User: The target is the bacterial pyridoxal phosphate homeostasis protein: MEVIGQRISAIKASLPEGVTLVAVSKFHPAEAIMQAYGSGHRIFGESRATELVNKAKELPDDIQWHFIGHLQTNKVRAVMPYVTCIHSIDSERLLRLVNTEAERIGRTVDVLLQVHVACEETKFGFTPEEFECLTSSGILSELSAVRVRGVMGMASNVDDNDRIAADFRLIKNMYDKLVEVLESSDGAPCDTISMGMSHDYRLAIECGSNMVRIGTTIFGEREY

The starting minibinder is: DEEFEAEFARIERARGGGVSDAELERRAERLLLRVERKAAETGDPNGALIDNTYDAIDDFRDF

Predicted complex (target, then binder):
Amino acid sequence: MEVIGQRISAIKASLPEGVTLVAVSKFHPAEAIMQAYGSGHRIFGESRATELVNKAKELPDDIQWHFIGHLQTNKVRAVMPYVTCIHSIDSERLLRLVNTEAERIGRTVDVLLQVHVACEETKFGFTPEEFECLTSSGILSELSAVRVRGVMGMASNVDDNDRIAADFRLIKNMYDKLVEVLESSDGAPCDTISMGMSHDYRLAIECGSNMVRIGTTIFGEREY
Amino acid sequence: DEEFEAEFARIERARGGGVSDAELERRAERLLLRVERKAAETGDPNGALIDNTYDAIDDFRDF
Repeated sequence: MEVIGQRISAIKASLPEGVTLVAVSKFHPAEAIMQAYGSGHRIFGESRATELVNKAKELPDDIQWHFIGHLQTNKVRAVMPYVTCIHSIDSERLLRLVNTEAERIGRTVDVLLQVHVACEETKFGFTPEEFECLTSSGILSELSAVRVRGVMGMASNVDDNDRIAADFRLIKNMYDKLVEVLESSDGAPCDTISMGMSHDYRLAIECGSNMVRIGTTIFGEREY
Repeated sequence: DEEFEAEFARIERARGGGVSDAELERRAERLLLRVERKAAETGDPNGALIDNTYDAIDDFRDF
């Protein structure tokens, strides 16, 4: 009956102090989430806007919902009342829209800037060059309703621990530069590096991660 | 447009088969780029396919 609760408790016990677990709940029903909730866990990650919204309406309101998928601009308004932290900010346009929508409903929202360092080609995530342009542009001081708390990233999906570690260290380096930029202005602390998933979170932590996103180890395999 | 829908259907049918989720994610992202480029060129939004393809990309991500 408490298999999910036992799994999440075991993972949390294995994590160093100061490392936050995001329990990735996509595909899993409310009752599975409530097993993890019953163990005391409150931070869950969703990749689909509709799924996050439906779960937030059904489940206890002390759950902190993290959006960890690709956030389309037409979905921002729908998630804004429910989301605690958006990990997937990867363009200036999305960042400004998120700020505008938070202002519209009178709140602030935490965000992470998603960075791309992995070897796979993708349209998602700021490259190091794009990240440098963003952080030196002055935009981060213009946002009244967004709190930029750090970065999110993923390593290459390869069988090469040296490459994986190099990717994580580059993400850490980009985070350090962001902290320097934000320390020159008043605001919420920039304190989060979201990197590491079921297959590589231990190495991510060694490389500086303090937030990991784990799903399958907690909830089991996805049903097809 | 029928070609894009057919490619999306092939990607969805391949779930849980011999093709890895990582490879399916790459295929879905390549499809998304093509659909978005066509939508921009024609002014036709094709929003449902774009939404579904975003969802598929995120669905294939294994945490």

Expert: All structures and outcomes here are computed predictions about the interface, not measurements.

User: What happens with E to S at position 2 and D to E at position 55?

Expert: The binder's E2 has no steady target contact, while D55, on helix 3, rests against the target's R48. This mutant comes out far ahead in the prediction and becomes the parent. S2 makes no steady contact either, but E55 adds a salt bridge to R48, probably through its longer reach. That is the likelier cause, though neither replacement is tested alone.

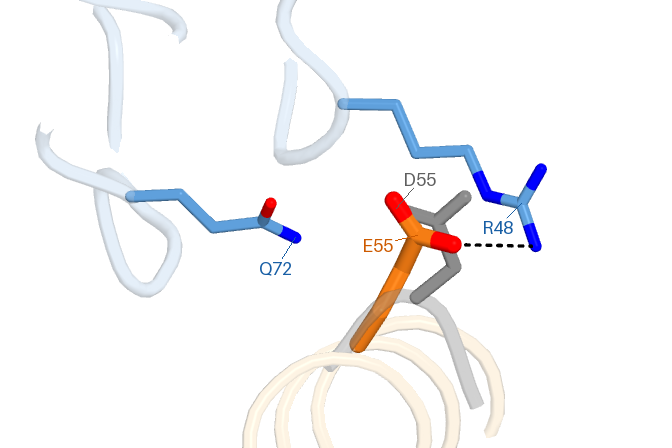
D to E at position 55, with the old side chain gray, the new one orange, and target residues R48 and Q72 blue. In every panel, a dashed line is a polar contact in that particular model; the description keeps to bonds found in a majority of the models.

User: What about R to M at position 15 with E to F at position 29?

Expert: The binder's loop residue R15 lies against target Y224, near the like-charged R48, and E29 on helix 2 touches target T122. The calculation strongly disfavors the pair, and no reliable pose emerges. Any relief of charge repulsion is apparently outweighed, but either replacement could be responsible.

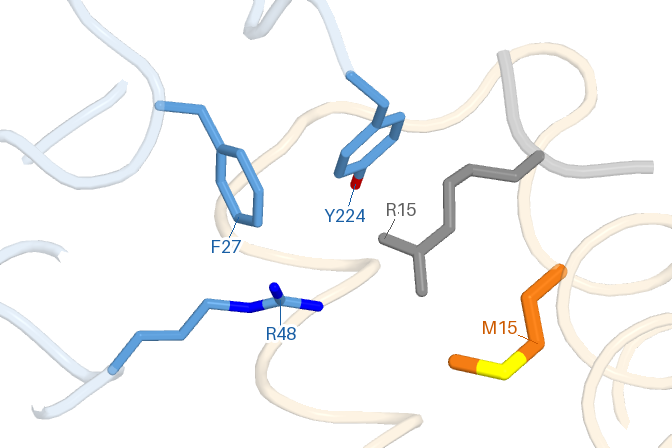
R to M at position 15, overlaid on the parent's pose, with target F27, R48 and Y224.

User: And R to W at position 15 with D to Y at position 58?

Expert: R15 leans on target Y224. D58, on helix 3, sits against target G69 and hydrogen bonds with K26 and the backbone of H70. The mutant is a far poorer predicted binder and cannot be placed with confidence, leaving it unclear which new ring does the harm.

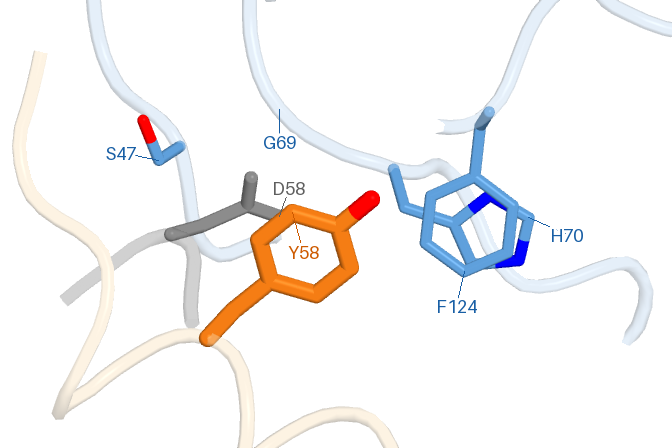
D to Y at position 58, with target S47, G69, H70 and F124.

User: How about D to L at position 62 with F to A at position 63?

Expert: In the binder's tail, D62 hydrogen bonds to target T216 and pairs with R222. F63 nestles among target V24, K26, I68, M197, R213 and I214. These replacements are predicted to impair binding severely, with no dependable pose. Losing both a salt bridge and a well-enclosed ring plausibly unmoors the tail.

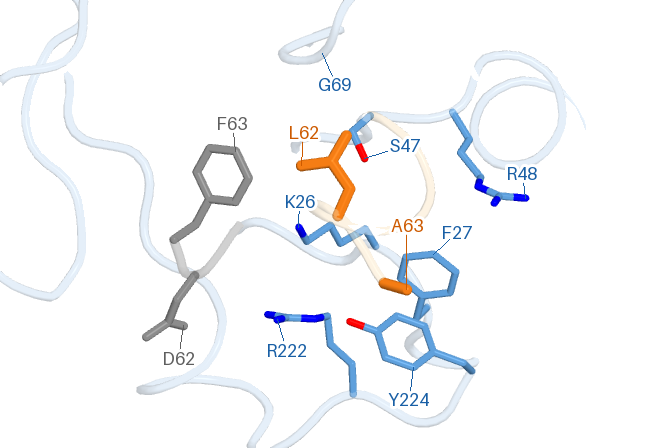
F to A at position 63 and D to L at position 62, overlaid on the parent's pose, with target K26, F27, S47, R48, G69, R222 and Y224.

User: What does D to T at position 21 do?

Expert: D21, on helix 2, forms a salt bridge with target R222 and a hydrogen bond with Y224. The prediction is about level, so the parent stays. T21 only grazes R222, while binder I57 and R61 pick up contact with target F124. The aspartate's bonds seem dispensable, or offset by these shifts.

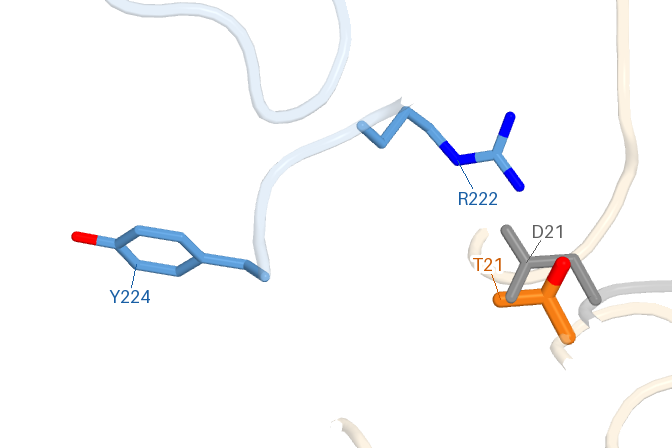
D to T at position 21, with target R222 and Y224.

User: And E to T at position 29 with D to Q at position 59?

Expert: E29 touches target T122. D59, on helix 3, pairs with target R48, rests on F27, and bonds through its backbone to K26, R222 and Y224. The mutant falls far behind in the prediction, without a trustworthy pose. Losing negative charge in such basic surroundings may be the cause, though position 29 could contribute.

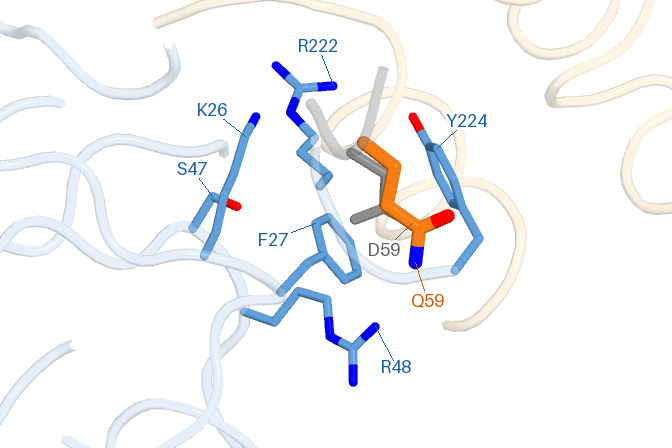
D to Q at position 59, with target K26, F27, S47, R48, R222 and Y224.

User: What about D to I at position 59 alone?

Expert: This replaces the carboxylate that pairs with target R48. It is predicted to diminish binding greatly, and the binder's placement becomes uncertain. Position 59 therefore matters by itself, probably because a hydrocarbon cannot balance the positive charges nearby.

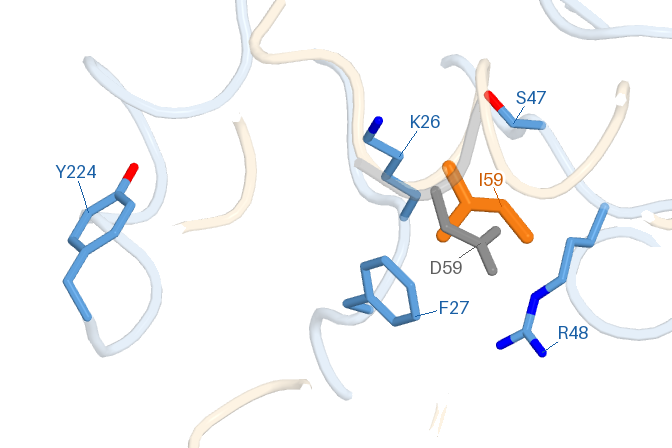
D to I at position 59, with target K26, F27, S47, R48 and Y224.

User: And F to K at position 60?

Expert: F60 ends helix 3, lying against target Y224 with its backbone bonded to R222. Lysine is heavily disfavored by the calculation, which settles on no clear arrangement. It probably sacrifices ring packing, and it also brings positive charge near an arginine.

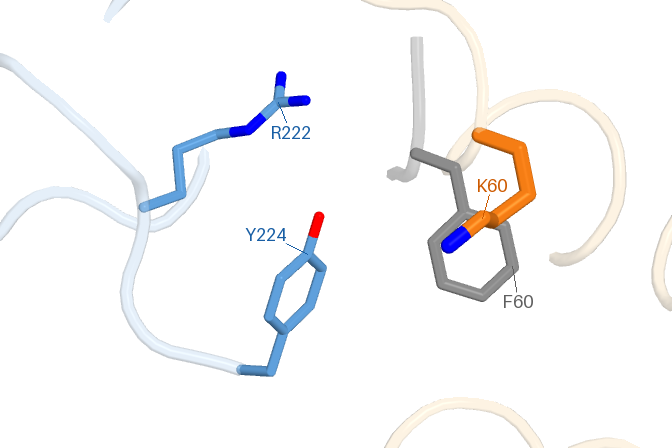
F to K at position 60, with target R222 and Y224.

User: How does D to V at position 59 fare?

Expert: The parent's D59 meets target F27 and R48. Valine gives a much poorer predicted binder, with no convincing pose. A smaller branched side chain fails as isoleucine does, suggesting that bulk matters less here than the missing charge.

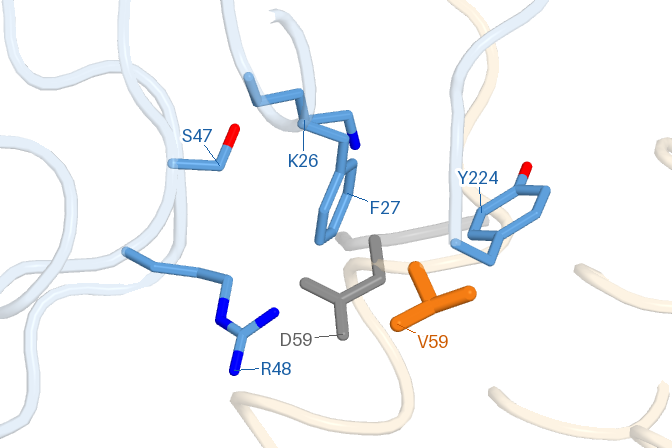
D to V at position 59, with target K26, F27, S47, R48 and Y224.

User: What about D to W at position 58 with F to Y at position 60?

Expert: D58 contacts target K26, G69 and H70, and F60 contacts R222 and Y224. Predicted binding is essentially unchanged, and the parent is kept. W58 loses the hydrogen bond to H70 but spreads over target I68, G69, H70, F124 and M154. Y60 keeps the backbone bond to R222 but leaves Y224. The gains and losses may cancel, and position 58 evidently has room for a large ring in this pairing.

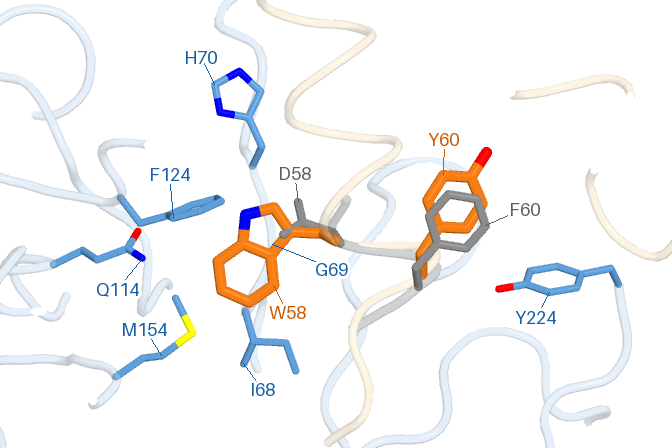
D to W at position 58 and F to Y at position 60, with target I68, G69, H70, Q114, F124, M154 and Y224.

User: And Y to V at position 54 with D to W at position 59?

Expert: Y54, on helix 3, lies against target H70 and F124, while D59 pairs with R48. The mutant comes out far behind in the prediction. V54 touches target Q72 instead, and W59 meets F27, R222, E223 and Y224. That added packing apparently cannot make up for the lost salt bridge and the contacts surrendered at position 54.

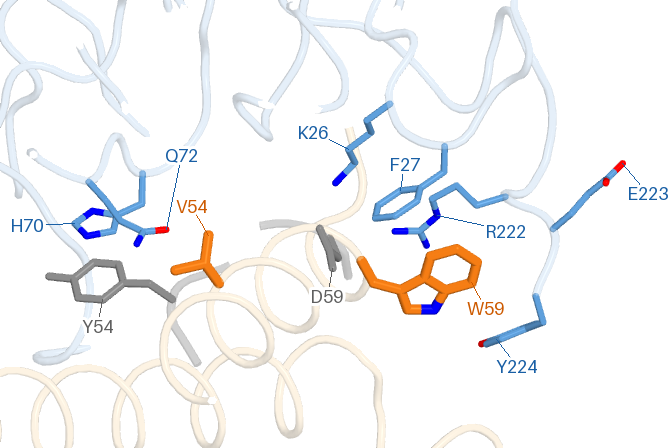
D to W at position 59 and Y to V at position 54, with target K26, F27, H70, Q72, R222, E223 and Y224.

User: What does F to V at position 60 do?

Expert: F60 rests on target Y224. Valine is predicted to impair binding sharply. It merely brushes target R222, and binder D21 loses its bonds to R222 and Y224. Valine is probably too short to support this corner of the interface.

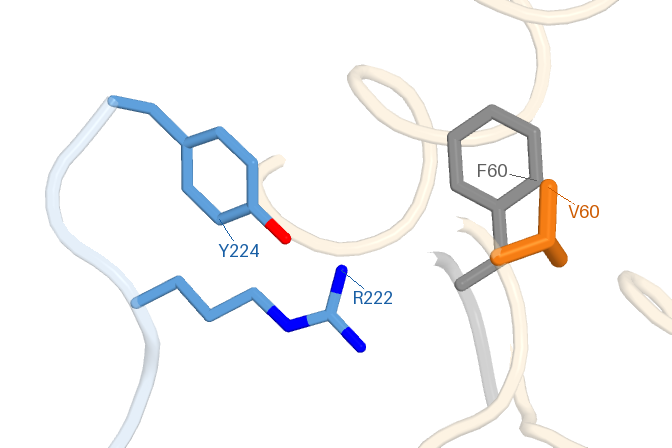
F to V at position 60, with target R222 and Y224.

User: How about E to V at position 55 with D to G at position 62?

Expert: E55 pairs with target R48, and D62 bonds to T216 and R222. The calculation strongly disfavors this mutant and yields no reliable complex. Removing acidic partners of both arginines is a plausible cause, though the two effects cannot be separated.

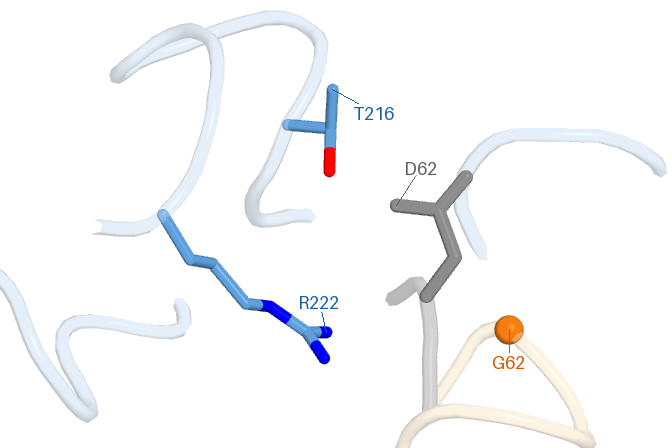
D to G at position 62, with target T216 and R222.

User: And F to W at position 60?

Expert: The parent's F60 contacts target R222 and Y224. Tryptophan is predicted to diminish binding greatly, leaving the pose unresolved. Being aromatic is apparently not enough, and the larger ring may not fit.

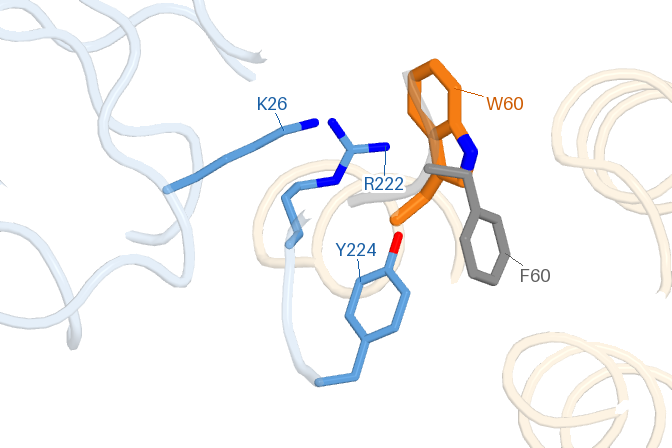
F to W at position 60, overlaid on the parent's pose, with target K26, R222 and Y224.

User: What about Y to K at position 54?

Expert: Y54 sits against target H70 and F124. Lysine is predicted to improve binding, and this mutant becomes the parent. K54 keeps both contacts and hydrogen bonds to the backbone of target K123. Binder D51, I57 and D59 also gain packing against target H70, F124 and R48, respectively. Lysine's long stem probably stands in for the ring while its amine reaches a carbonyl.

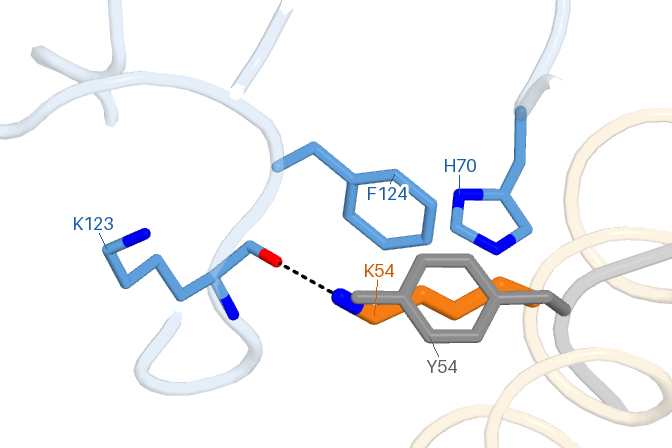
Y to K at position 54, with target H70, K123 and F124.

User: Which design ranks best overall?

Expert: The one carrying E to S at position 2, Y to K at position 54 and D to E at position 55. It comes out far ahead of the start in the prediction, with a confidently modelled interface.

Its sequence is: DSEFEAEFARIERARGGGVSDAELERRAERLLLRVERKAAETGDPNGALIDNTKEAIDDFRDF

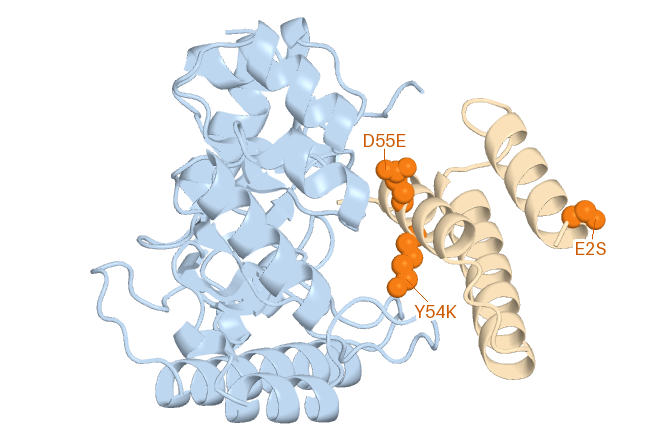
The final complex, with the target pale blue, the binder pale orange, and side chains that differ from the start as orange spheres.

User: What does this target want from a binder?

Expert: The predictions favor an interface carried by helix 3 and the tail, with acids facing the target's arginines: E55 and D59 at R48, and D62 at R222. They favor phenylalanine at position 60 against target Y224 and at position 63 in the pocket around V24, I68 and M197, although the evidence for positions 55, 62 and 63 comes from paired replacements. Position 54 does best with a long side chain that can both pack and donate a hydrogen bond to the target's backbone.

There is latitude for threonine at position 21, and for tryptophan at 58 paired with tyrosine at 60. The predictions argue against uncharged residues at 59, against lysine, valine or tryptophan at 60, and against stripping the tail of its acid and ring.